# Reading a minibinder's interface with a DUF1876 protein, one mutation at a time

The target was a DUF1876 domain-containing protein from the bacterium Nonomuraea, or possibly one domain of it. Its binding site ran along the face of a helix and took in neighboring strands and loops.

Target sequence: MEYKQWNIQIWISEDDEDAVTTATAVLFTADGKRHESVAHARRNPTDRPVPGIGDELAAGRALSNLASKLIEDGADDVAQLAGTA

The starting design, a helical minibinder of 73 residues: SLSRKEIAKQIKRVAVSILASALERLIKSGNADPETIDEIINSVVRILREILGDPEAENRFLARVKELIEEAS

This is the structural model for those sequences.
Amino acid sequence: MEYKQWNIQIWISEDDEDAVTTATAVLFTADGKRHESVAHARRNPTDRPVPGIGDELAAGRALSNLASKLIEDGADDVAQLAGTA
Amino acid sequence: SLSRKEIAKQIKRVAVSILASALERLIKSGNADPETIDEIINSVVRILREILGDPEAENRFLARVKELIEEAS
């Protein structure tokens, strides 16, 4: 069985004053190139906090943006389907 | 072999899972601002269009969201 591995790191920054969560998603492709995206999630201050919701919204948006950039940047990074991460 | 398109598709599947789960929790909390709900819905719909290209999947998602909102109201 052959594996290909890619790693995505997601960094979460919470700003309590603005009620904004920022997520930065970073992917390193096999050729050593770095792809990065940033996304935000703002909680309306009148809403009750839902634990972890801002983190998940920002992270999901950052991942979506990252995927779109991979397609648009024309980078061709090949990873085998036989592997799962 | 796996192409850039396939990698992007896998990443978007993870993003859909995260956003849909977060949206369900937010709606069930009963504390959701309508503009926030709309923003998340639009994010998920955009991903579904890009991954699946399937208006039936988009319609099923929207129908599920409508049910969740009605149950929470």

Each mutant was made from the running best and compared with it. All structures and binding outcomes described here were computed, not measured.

## The first helix and the N-terminus

Binder isoleucine 11, in the first helix, was changed to glutamine. The isoleucine had nestled against target Ile8, Leu63 and Ala67. The predicted effect on binding was severely detrimental. The mutant could not be placed reliably on the target, probably because a polar amide finds few hydrogen-bond partners in such a hydrophobic patch.

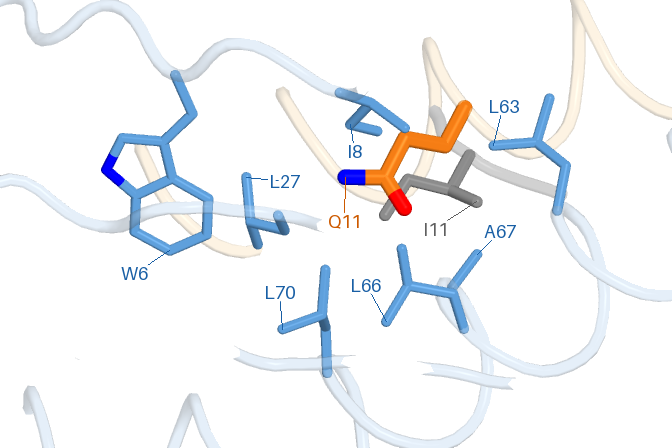
Binder isoleucine 11 to glutamine, with the old side chain in gray, the new one in orange and target residues, including Ile8, Leu63 and Ala67, in blue. Each close-up shows one of several predicted models, with close polar atoms joined by dashes; the text counts only contacts that most of the models share.

At the binder's N-terminus, serine 1, which only grazed target Val78, was changed to threonine. The mutation was predicted to spare affinity, and the starting design remained the running best. Thr1 made no lasting contact, which suggested that this end of the chain contributed little.

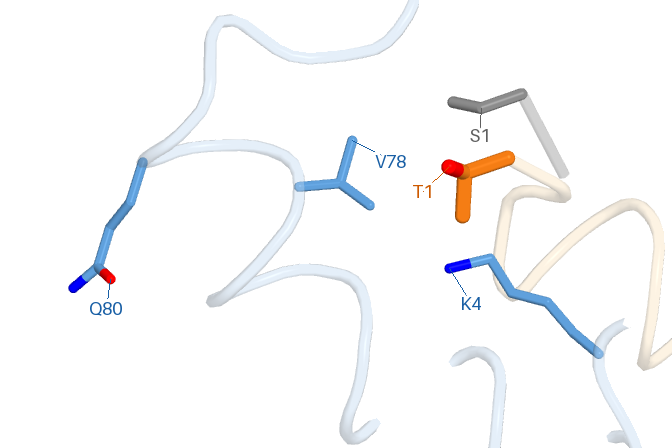
Binder serine 1 to threonine, with target Lys4, Val78 and Gln80.

## Where the target's loop meets its helix

Binder arginine 25, late in the first helix, was changed to threonine. The arginine had formed a salt bridge with target Glu56 and a hydrogen bond to the backbone of target Pro51. For this mutant, predicted binding deteriorated. Thr25 leaned on target Ile53 but made neither polar contact, and a short, uncharged side chain was probably a poor substitute for arginine's reach and charge.

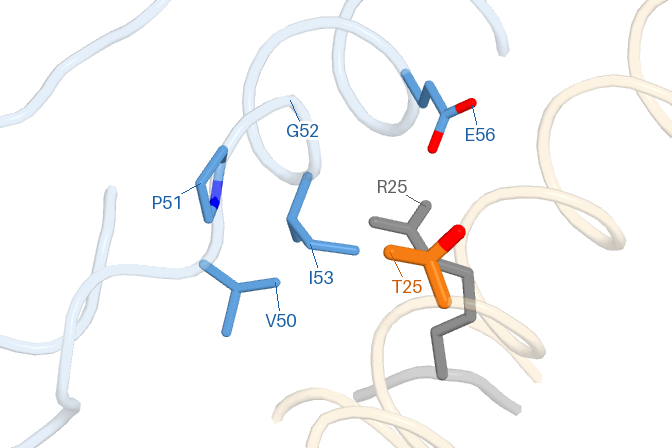
Binder arginine 25 to threonine, near target Pro51, Ile53 and Glu56.

Another change was made at the same position, where the running best still engaged target Pro51 and Glu56: arginine 25 to valine. The computed outcome for binding was a steep decline. No dependable binding arrangement emerged. Valine can replace neither of arginine's polar interactions, a likely cause, although the contacts did not explain why it fared worse than threonine.

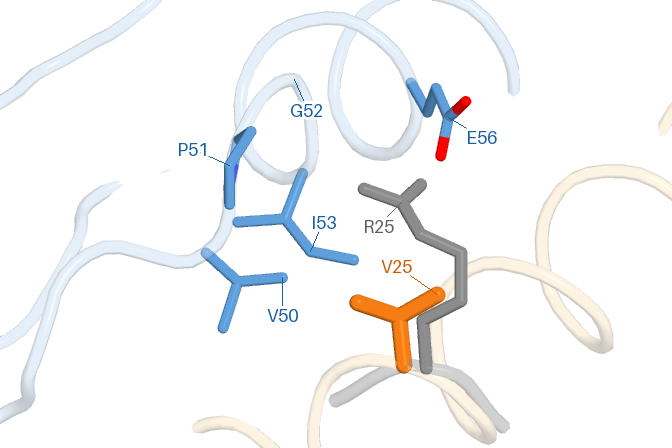
Binder arginine 25 to valine, with the mutant laid onto the earlier design's pose near target Pro51, Ile53 and Glu56.

In the loop after the binder's first helix, asparagine 31 was changed to alanine. The asparagine had rested on target Arg48 and hydrogen-bonded to its backbone. The mutation yielded a binder predicted to be tighter, which became the running best. Ala31 still lay against Arg48, and the hydrogen bond now ran from backbone to backbone. The smaller side chain may have let the two loops meet more directly.

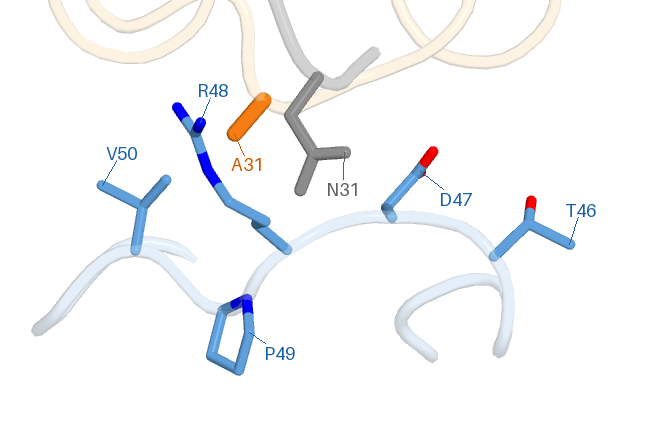
Binder asparagine 31 to alanine, beside target residues Thr46 through Val50, including Arg48.

## The face of the target helix

Binder alanine 15, midway along the first helix, was changed to lysine. In the running best, its methyl group sat against target Gly60 and Ser64. The effect on modelled binding was strongly detrimental, and the mutant had no convincing position on the target. Small residues let helices approach closely, so there was probably no room for a long, charged side chain.

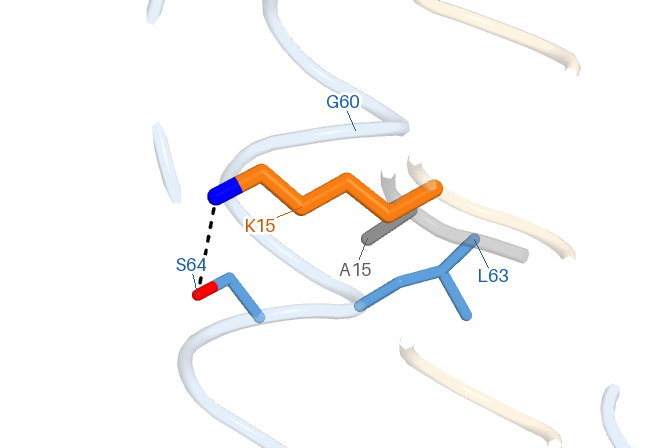
Binder alanine 15 to lysine, with target Gly60, Leu63 and Ser64.

One turn earlier, binder lysine 12 was changed to alanine. The lysine had touched target Ala67 and hydrogen-bonded to target Ser68. The mutation boosted predicted affinity and was carried forward with Ala31. Ala12 scarcely reached Ala67, but binder Val14 and Ala15 gained contact with target Leu63, as did binder Arg4 with target Leu70. Trimming the lysine may have let the helices settle together, outweighing the lost hydrogen bond.

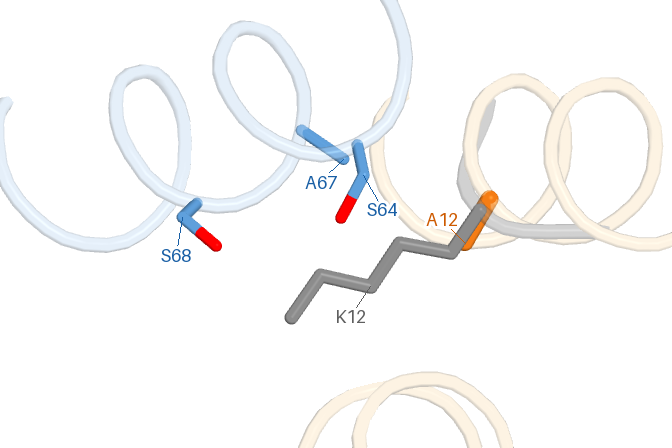
Binder lysine 12 to alanine, with target Ser64, Ala67 and Ser68.

In the binder's second helix, serine 43, which had no consistent partner on the target, was changed to glutamate. Predicted binding improved, and Glu43 joined Ala12 and Ala31 in the running best. The glutamate formed a salt bridge with target Arg61, and another appeared between binder Arg4 and target Asp31. The likeliest benefit was a negative charge on a side chain long enough to reach Arg61.

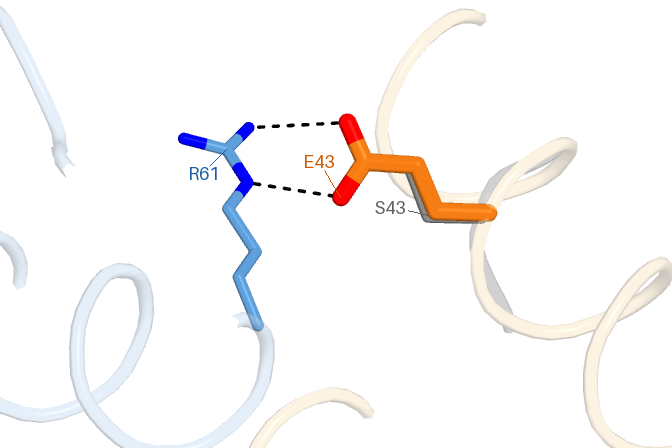
Binder serine 43 to glutamate, with target Arg61.

## Around the rim of the interface

Binder serine 21, which brushed target Glu56 from the first helix, was changed to asparagine. The computed outcome for binding was essentially no change, so serine stayed. Asn21 held no steady contact and probably faced mostly solvent. The distant salt bridge between binder Arg4 and target Asp31 disappeared without evident cost.

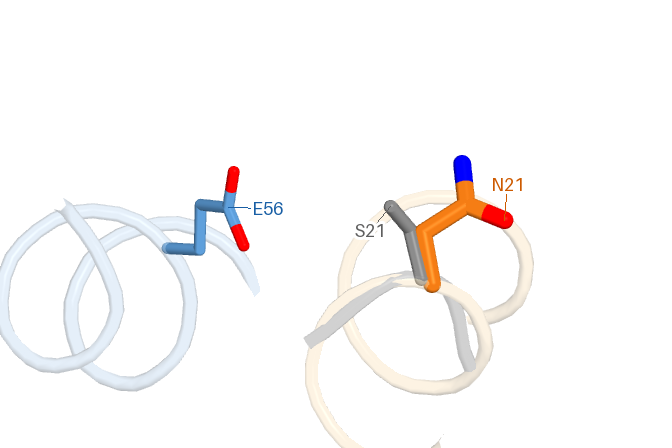
Binder serine 21 to asparagine, with target Glu56.

Early in the first helix, binder glutamate 6, which had no regular contact with the target, was changed to aspartate. This yielded a binder predicted to be about equivalent to the running best, and it was not kept. Asp6 only skimmed target Trp6. Retaining the charge at a peripheral position presumably disturbed little.

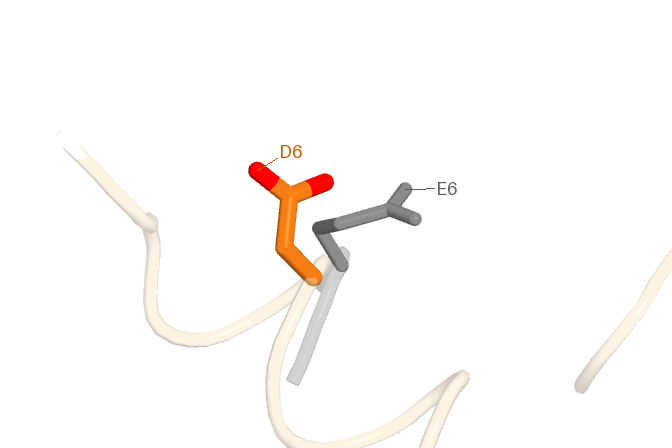
Binder glutamate 6 to aspartate, with no target residue close enough to be drawn.

At the other end of that helix, binder serine 29 was changed to valine. Its backbone had hydrogen-bonded to target Arg48. The predicted effect on binding was neutral, and serine was retained. Val29 made the same bond, as might be expected for an interaction that does not use the side chain. New hydrogen bonds from binder Asp33 to target Thr46 and Asp47 brought no clear advantage.

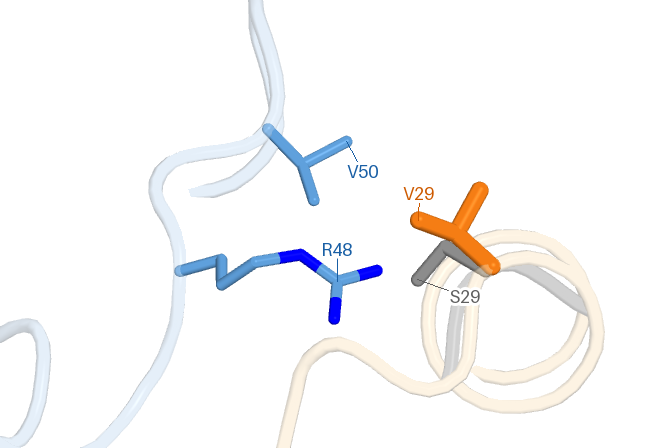
Binder serine 29 to valine, with target Arg48 and Val50.

Binder serine 21, still in glancing contact with target Glu56, was next changed to lysine. The mutation left predicted affinity about where it was and was not adopted. Despite their opposite charges, Lys21 did not settle against Glu56, perhaps because binder Arg25 already engaged that carboxylate.

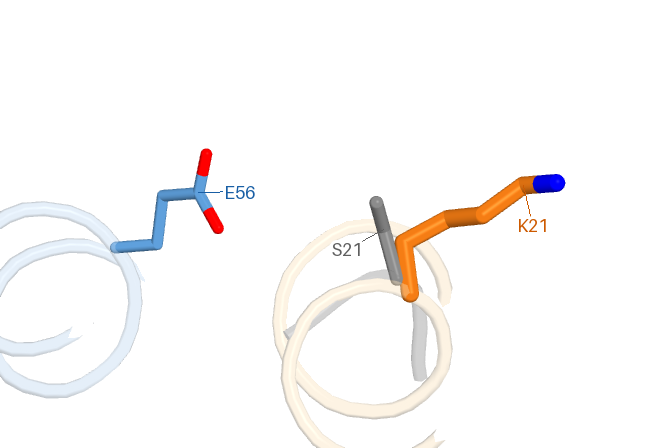
Binder serine 21 to lysine, with target Glu56.

The same serine 21, at the edge of target Glu56, was also changed to tyrosine. For this mutant, modelled binding persisted largely unchanged, and the running best stood. Tyr21 did lie against Glu56, but an aromatic ring beside a charged side chain probably buried too little hydrophobic surface to matter.

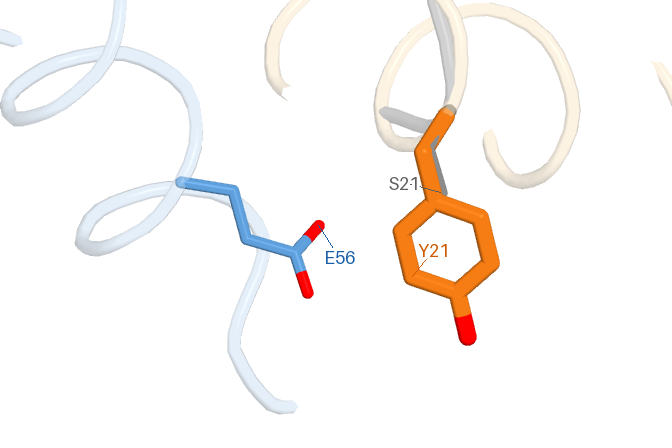
Binder serine 21 to tyrosine, with target Glu56.

A change was made to the binder's second helix: isoleucine 51 to threonine. The isoleucine had lightly touched target Ser64, Ala67, Ser68 and Ile71. The predicted outcome for binding was no real change, and isoleucine stayed. Thr51 kept faint contact with all but Ser64. This isoleucine was probably too loosely engaged for a smaller, more polar replacement to cost much.

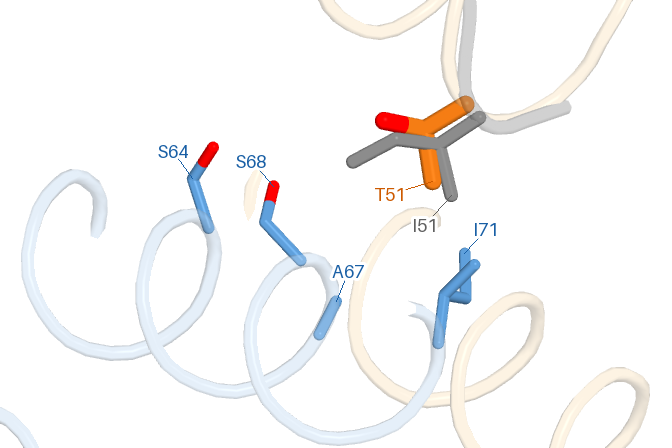
Binder isoleucine 51 to threonine, with target Ser64, Ala67, Ser68 and Ile71.

## The two ends of the first helix

Binder leucine 2, just ahead of the first helix and without a stable target contact, was changed to proline. The result was a binder computed to be on a par with the running best, which it did not replace. Pro2 likewise found no steady partner, and the terminal loop could presumably accommodate its rigid ring.

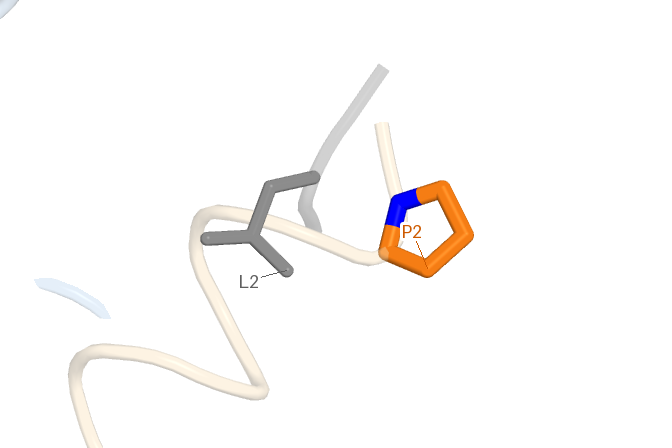
Binder leucine 2 to proline, with the old binder laid onto the new pose and no target residue close enough to be drawn.

Near the far end of the helix, binder leucine 26, which pressed against target Val50 and Ile53, was changed to proline. The predicted effect on binding was highly detrimental. Pro26 still touched both residues, but binder Ala15 lost contact with target Ser64, and binder Ile18 with target Gly60. Binder Glu35 also came close to the like-charged target Asp47. Proline cannot donate a backbone hydrogen bond, so it probably distorted the helix and shifted the wider interface.

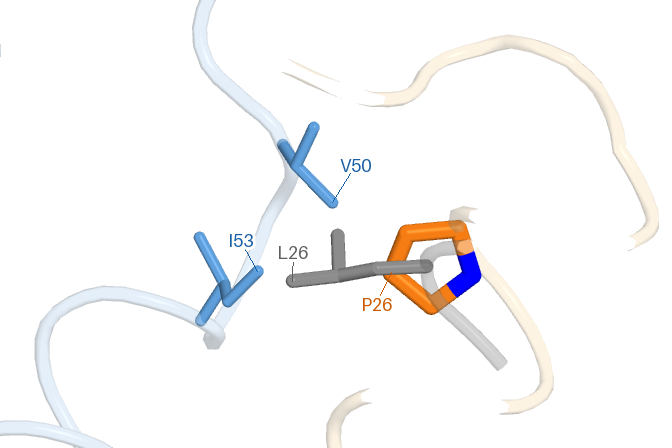
Binder leucine 26 to proline, with the old binder laid onto the new pose beside target Val50 and Ile53.

## The whole interface

The best design overall carried three mutations: lysine 12 to alanine, asparagine 31 to alanine and serine 43 to glutamate. Its predicted binding was far better than that of the starting design, and its interface was modelled with confidence.

Final sequence: SLSRKEIAKQIARVAVSILASALERLIKSGAADPETIDEIINEVVRILREILGDPEAENRFLARVKELIEEAS

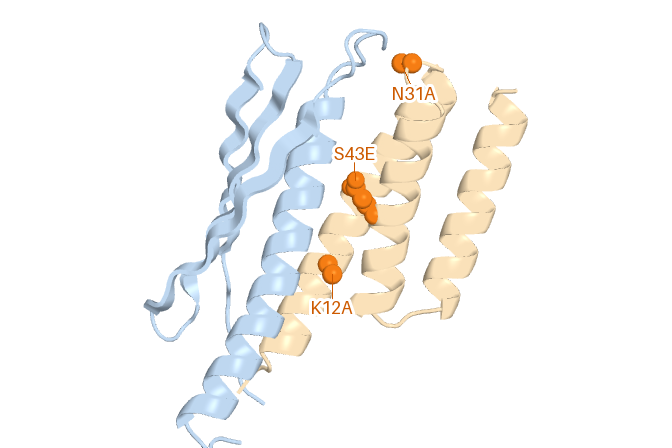
The final complex, with the target in pale blue, the binder in pale orange and the side chains that differ from the start as orange spheres.

Against this target, the predictions favored an unbroken helix with a close-fitting hydrophobic face. Binder position 11 called for a nonpolar side chain such as isoleucine, facing target Ile8, Leu63, Leu66 and Ala67. Alanine was preferred to lysine both at position 15, opposite target Gly60 and Ser64, and at position 12. Binder Ile7, Ala8, Val14, Ile18, Leu19, Ala22, Ile40 and Ile47 extended the packing surface, though none was varied, and binder Leu26 covered target Val50 and Ile53.

Beside that face, the predictions favored long, charged side chains at two positions: binder Arg25 for target Glu56 and the Pro51 backbone, and binder Glu43 for target Arg61. A small residue suited binder position 31, against target Arg48, although in the final model the hydrogen bond to that residue came from the backbone of binder Ser29. Binder positions 1, 2, 6, 21, 29 and 51 tolerated the substitutions tried without clear gain. The changes to avoid, by these predictions, were a polar side chain at 11, a bulky charged one at 15, a short uncharged one at 25 and a proline within the helix at 26.